The starting design is a nanobody (VHH) modelled against the protein translation factor sui1, which it meets through CDR1 and CDR3.

Target sequence: MSAIQNFNTVDPFADTGDDDAQPLNNIHIRIQQRNGRKTLTTVQGLPREFDQKRILRALKKDFACNGTIVKDDDLGEVIQLQGDQRIKVMEFLTQQLGLQKKNIKIHGF

Starting design: QLQLVESGGGLVQAGGSMRLSCAASPNVPIILYGWHRQAPGKQRELVAKIEGDITDYADSVKGRFTISRDNTKNTVYLQMNSLKVEDTAVYYCAADAKFVGGAYWGQGTQVTVSS

Folding the sequences together gives this model.
């Protein structure tokens, strides 16, 4: 049985999934723990104009960590980094990509 | 969001000189700047580009125009000498930022060369 999310929000029919032009306005930085003790940092919702492969290469170099890009049917491309890189990612996004902090959510604090 | 703002355009007599500027903000890494122009009724054409220290020019402007950049100001320049009436156009600044897959464009500045 899959986990049930709360769907008691606004009219579900008003949230059609057919708006292909809807921009992503919020960027999410999360931490995940996998089996054992490995921690991952994920970054989702980067605007489409950004080249995620170049960004990943720079993050791996600057943070000295492993990382990859995974595709999620609902979330699109998601950057995964080894370790808890949340603060370093926030600094990179604002300083190197010019993104505004108001559009970035850091989870798990 | 990256913005490019051109300045320095206007009216100049043939044979004269003019310098265009384009400032990028916020200060993010930019790998390539270009100047393009579009004369009335014509397609936009590349005039000059600069990547690092490497410059390239359209044949029609070689020897007359010079592109340069100041990385401390995040700004690119186009020095235009020996201007001709056919140089009359809207001039656009373009930039490829390091982490972006497409070009950013300014709004353009009019250059009018009168005889």
């Amino acid at each position: 049985m899959s986990a049930i999310q709360n769907f008691n929000t606004v009219d579900p029919f008003a949230d059609t999934g057919d708006d292909d032009a809807q921009p992503l306005n919020n960027i999410h930085i999360r931490i995940q723990q996998r089996n054992g003790r490995k921690t991952l940092t994920t970054v989702q919702g980067l605007p489409r104009e950004f080249d995620q492969k170049r960004i990943l290469r720079a993050l791996k170099k600057d943070f000295a960590c492993n990382g990859t890009i995974v595709k999620d049917d609902d979330l699109g491309e998601v950057i995964q980094l080894q370790g808890d890189q949340r603060i370093k990612v926030m600094e990179f996004l604002t300083q190197q990509l010019g993104l505004q902090k108001k559009n970035i959510k850091i989870h798990g604090f | 969001q990256l913005q490019l703002v051109e300045s320095g355009g206007g009216l100049v007599q043939a044979g004269g000189s003019m310098r265009l500027s384009c400032a990028a903000s916020p200060n993010v890494p930019i790998i390539l700047y270009g100047w393009h122009r579009q004369a009335p009724g014509k397609q936009r054409e590349l005039v000059a580009k600069i990547e690092g220290d490497i410059t390239d020019y359209a044949d029609s402007v070689k020897g007359r125009f010079t592109i340069s950049r100041d990385n401390t100001k995040n700004t690119v320049y186009l020095q235009m000498n020996s201007l001709k009436v056919e140089d009359t156009a809207v001039y656009y600044c373009a930039a490829d930022a390091k982490f972006v897959g497409g070009a950013y464009w300014g709004q353009g500045t009019q250059v009018t060369v009168s005889s």

Residues are numbered sequentially along each chain, not by an antibody scheme. In CDR3, F99 rests against the target's helical residues R54, I55, A58, F92, Q96 and L97, while V100 lies against its loop residues E49 and F50. The backbones of binder F99 and G101 hydrogen-bond to those of target D51 and E49, respectively, and the backbone of binder K98 bonds to target R54. From CDR1, P26 touches target G98, V28 meets target Q96 and L97, and P29 also meets Q96. All structures, and all judgements of whether a mutation helps, harms or preserves binding, come from computation rather than measurement.

The K98D mutant's predicted grip on the target is looser than that of the starting design, the initial running best. Lysine bonds to target R54 through its backbone, which aspartate could in principle also do, yet the mutant cannot be placed reliably. An acid near an arginine might seem attractive, and the contacts do not explain the loss.

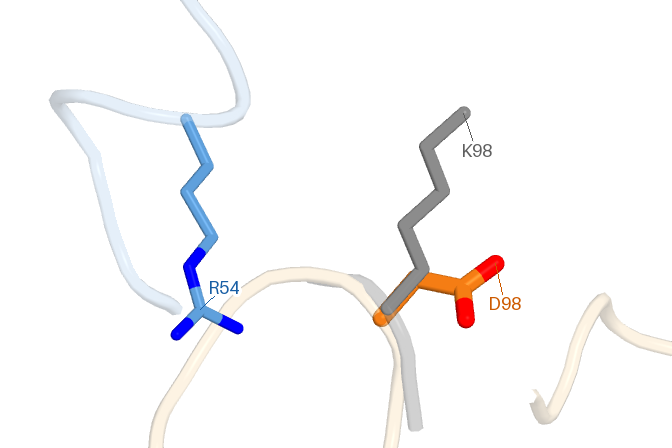
K98D is laid onto the earlier pose beside target R54, with the old side chain gray, the new one orange and the target blue. In every panel, a dashed line is a polar contact in that particular model; the discussion ignores those that don't recur across predictions.

With P26Y+N27P, the binder is expected to bind less avidly. Originally P26 leans on target G98 and N27 only grazes target Q95; afterwards, no dependable pose emerges. Moving a rigid proline along by one position may reshape CDR1, but neither mutation can be blamed separately.

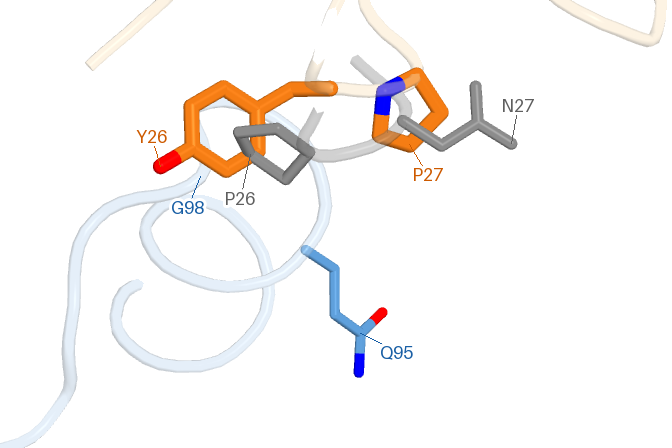
P26Y+N27P is shown with target Q95 and G98.

In the K98E mutant, the modelled interaction is weakened. Its placement is uncertain, so the backbone bond to target R54 cannot be confirmed. Since glutamate fares poorly as aspartate does, the shorter acid's limited reach is unlikely to be the whole problem.

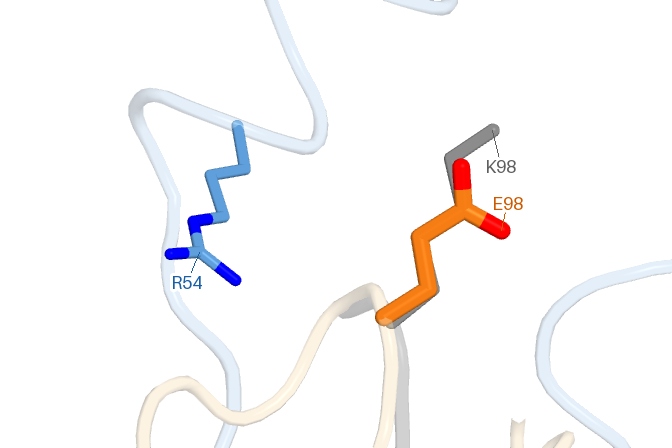
K98E is shown with target R54.

The A97G mutant's computed hold is looser than that of the running best. Alanine only brushes target R54, and the glycine version has no convincing pose. With so little contact to lose, the cost may lie in greater flexibility just before the contacting stretch of CDR3.

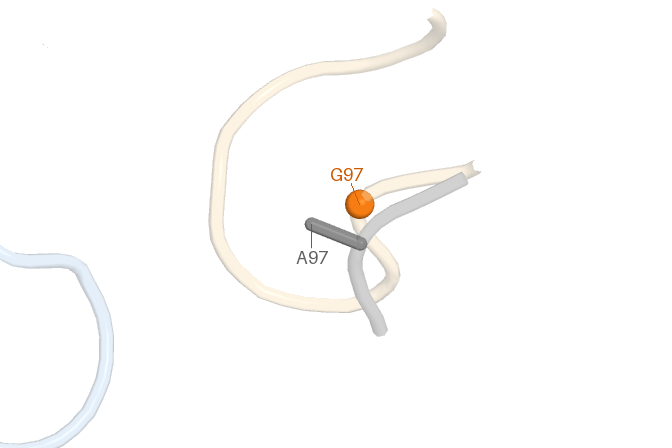
A97G is laid onto the earlier pose, with no target residue close enough to draw.

With F99I, the binder is predicted to bind less avidly. Phenylalanine spans the target's helical patch, including the nonpolar I55, A58, F92 and L97, whereas the isoleucine mutant cannot be positioned with confidence. Isoleucine is hydrophobic too, but its shorter, branched side chain probably cannot cover the same surface as a flat ring.

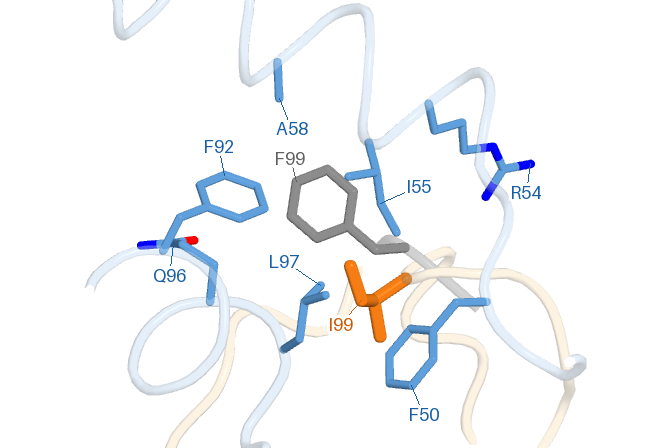
F99I is laid onto the earlier pose among target F50, R54, I55, A58, F92, Q96 and L97.

In the G101K mutant, the predicted interaction is greatly strengthened. Lysine keeps glycine's backbone bond to target E49 and adds packing against E49, F50 and D51. Its long aliphatic stem offers surface that glycine lacks, and its positive charge plausibly suits this acidic loop, although no salt bridge is modelled. G101K becomes the running best.

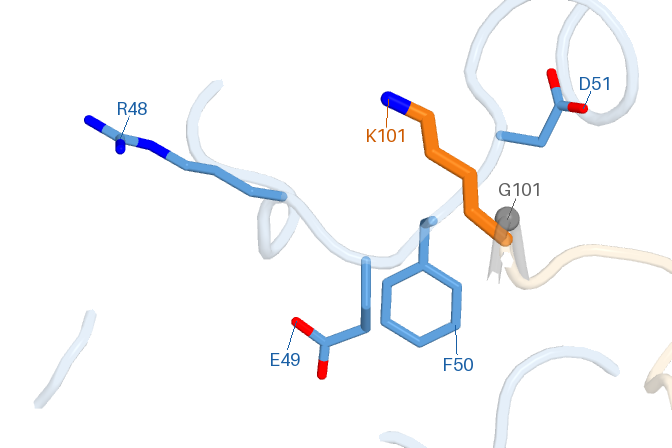
G101K is shown with target R48, E49, F50 and D51.

The V28A+F99Y mutant's modelled grip is far looser than that of the new running best. No trustworthy pose remains to show valine's former site on target Q96 and L97, or the ring's on the helical patch. Alanine removes nonpolar surface and tyrosine adds a hydroxyl, but this pair alone cannot separate their effects.

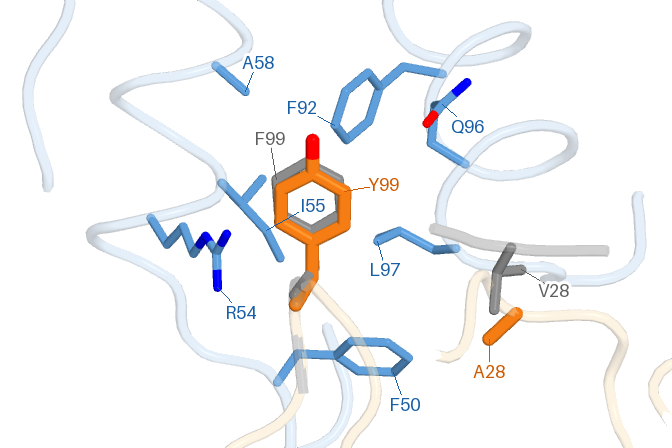
V28A+F99Y is shown with target F50, R54, I55, A58, F92, Q96 and L97.

With K98P, the binder is expected to bind far less avidly. The backbone bond to target R54 gives way to an uncertain placement. Proline restricts the main chain and removes its amide hydrogen, which may distort CDR3 immediately beside binder F99.

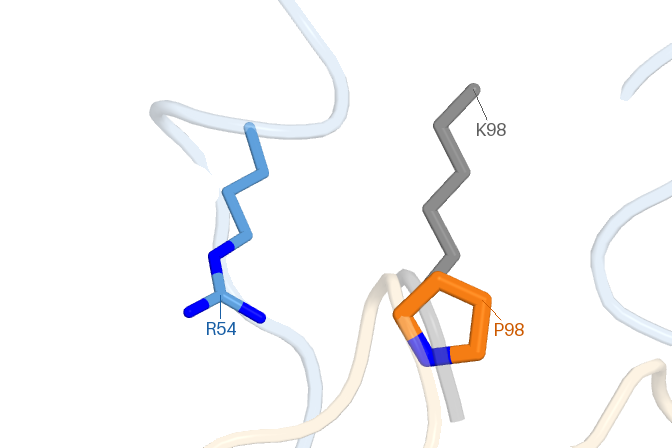
K98P is shown with target R54.

In the F99Y mutant, the computed interaction is essentially preserved. Tyrosine retains the backbone bond to target D51 and the same helical contacts, suggesting that the aromatic ring is what matters. The earlier V28A+F99Y loss therefore points to V28A, alone or in combination. The running best keeps F99.

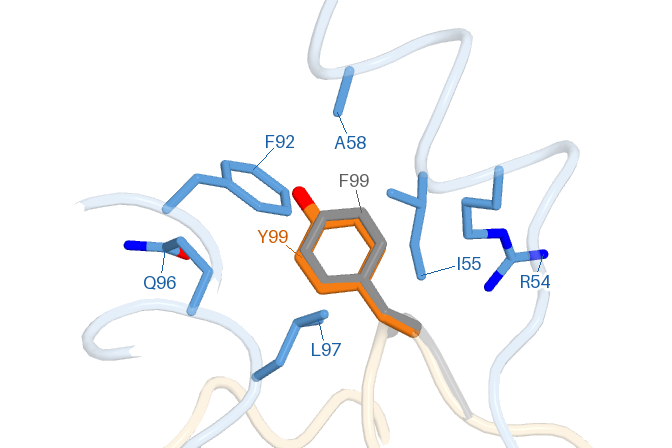
F99Y is shown with target R54, I55, A58, F92, Q96 and L97.

The V28M+K98W mutant's predicted hold is far looser. Valine's packing on target Q96 and L97 and lysine's backbone bond to target R54 can no longer be traced in any reliable pose. Both replacements are larger and could crowd their surroundings, though either might be responsible.

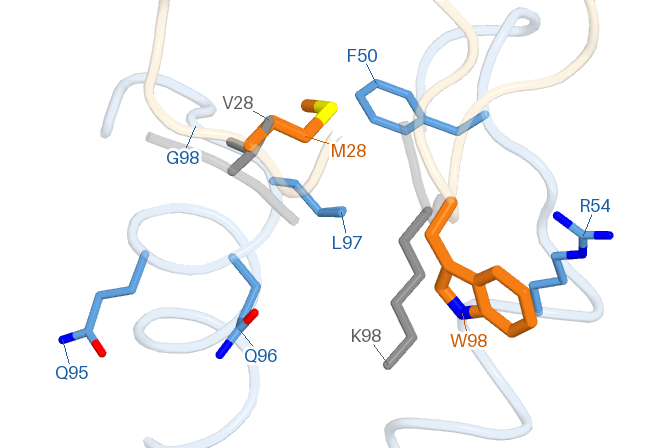
V28M+K98W is shown with target F50, R54, Q95, Q96, L97 and G98.

With V28H+F99Q, the binder is computed to bind much less avidly. Both original side chains touch target Q96 and L97, and the mutant finds no clear position. More polar residues probably suit this largely nonpolar patch poorly, but their individual costs are unresolved.

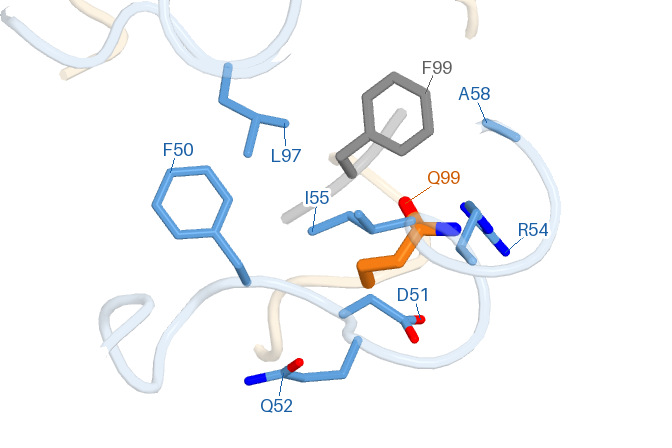
F99Q is laid onto the earlier pose among target F50, D51, Q52, R54, I55, A58 and L97.

In the V28Y+Y104F mutant, the modelled interaction is greatly weakened. Binder Y28 keeps target L97 but exchanges Q96 for F50, and binder position 104 loses its marginal contact with target E49. Binder F99 also loses its packing against target Q96. The bulky Y28 may disturb the seating of CDR3, although Y104F cannot be excluded as a cause.

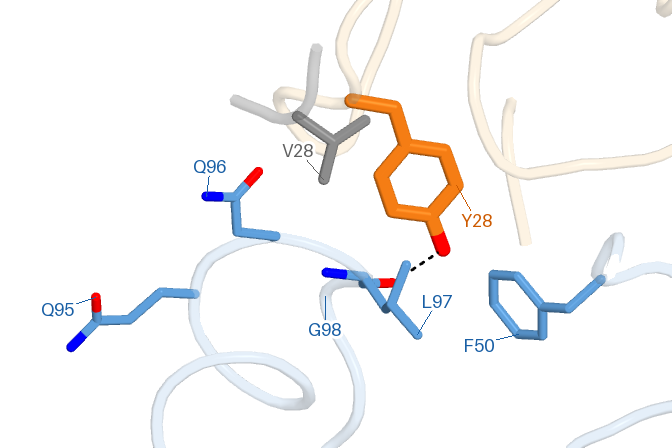
V28Y is shown with target F50, Q95, Q96, L97 and G98.

The A94D+D96K mutant's predicted grip is tighter than before. Neither CDR3 position makes lasting contact with the target before or after, so the contacts do not explain the gain. An indirect effect on loop shape or charge distribution is possible. Both mutations join G101K in the running best.

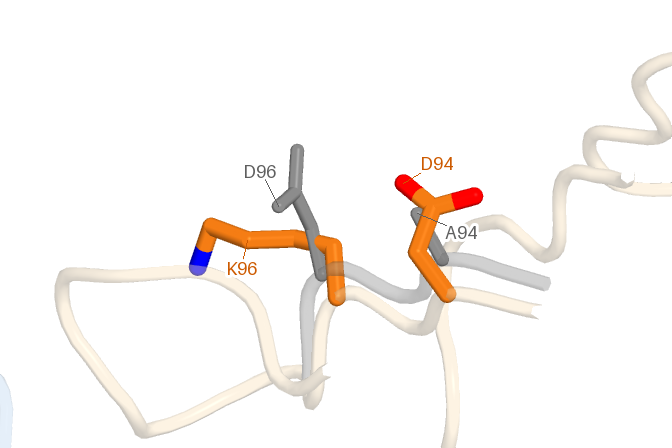
A94D+D96K is shown with no target residue close enough to draw.

With P29R+K101D, the binder is expected to bind far less avidly. In the running best, P29 touches target Q96 and K101 lies along target E49, F50 and D51; the mutant has no credible pose. Aspartate would plausibly be repelled by that acidic loop, but replacing the CDR1 proline may also contribute.

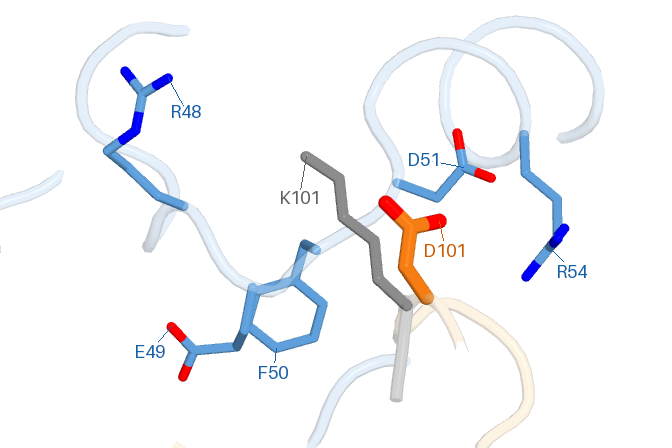
K101D is shown with target R48, E49, F50, D51 and R54.

In the V100Y mutant, the computed interaction is strengthened. Tyrosine preserves valine's packing against target E49 and F50 and adds a hydrogen bond to the backbone of target L97. The ring apparently rests on the loop while carrying its hydroxyl to the helix, a bond that valine's side chain cannot make. V100Y is carried forward.

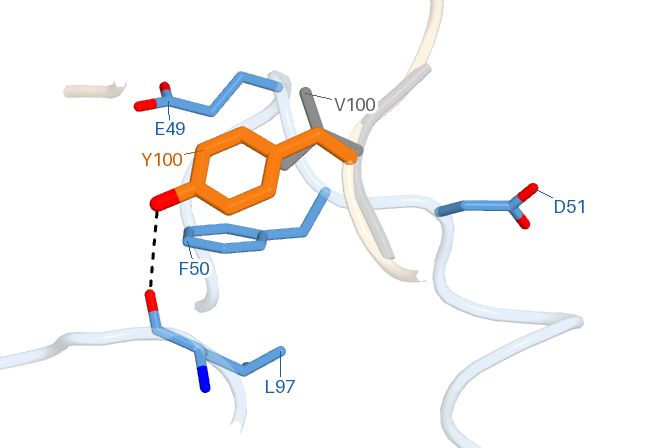
V100Y is shown with target E49, F50, D51 and L97.

On this background, the F99Y mutant's predicted grip is about as tight as before. Tyrosine again reproduces phenylalanine's helical packing and its backbone bond to target D51. The hydroxyl seems tolerated without adding anything, and F99 is retained.

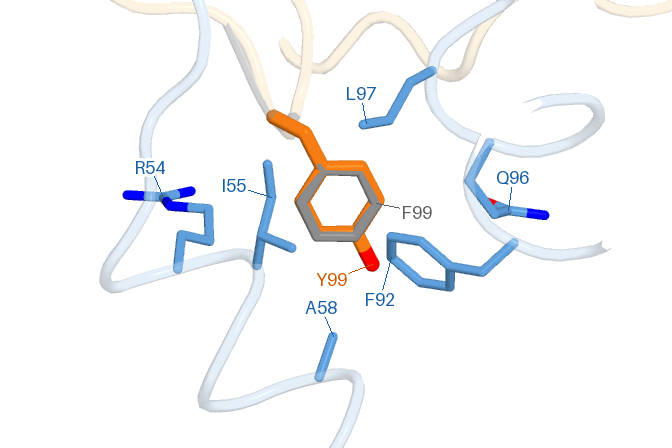
F99Y is shown among target R54, I55, A58, F92, Q96 and L97.

The best design overall is A94D+D96K+V100Y+G101K. It is predicted to bind far better than the starting design, and its interface is modelled with confidence.

Final design: QLQLVESGGGLVQAGGSMRLSCAASPNVPIILYGWHRQAPGKQRELVAKIEGDITDYADSVKGRFTISRDNTKNTVYLQMNSLKVEDTAVYYCDAKAKFYKGAYWGQGTQVTVSS

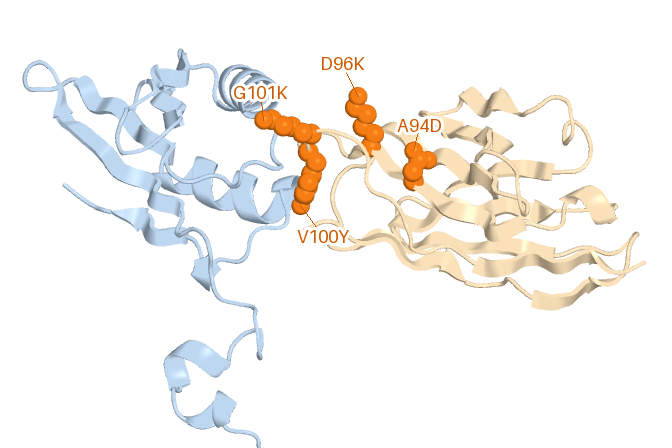
The final complex is shown with the target pale blue, the binder pale orange and the side chains that differ from the start as orange spheres.

The predictions favor a binder whose CDR3 positions 99 to 101 carry the interface, with backbone hydrogen bonds to target D51 and E49. Position 99 is best served by an aromatic ring on the helical patch, either phenylalanine or tyrosine, whereas isoleucine falls short. At position 100, tyrosine is favored for linking the target's loop to the backbone of its L97. At position 101, lysine along the acidic loop gives the clearest gain. Binder D94 and K96 are favored as a pair, for reasons the contacts do not reveal.

Around this core, the predictions favor keeping binder A97 and K98, avoiding glycine at the former and acids or proline at the latter. They also favor leaving CDR1 intact, with P26, a compact nonpolar V28 and P29 against target residues 96 to 98, and avoiding glutamine at binder position 99 or an acid at 101, although these last preferences rest on paired mutations.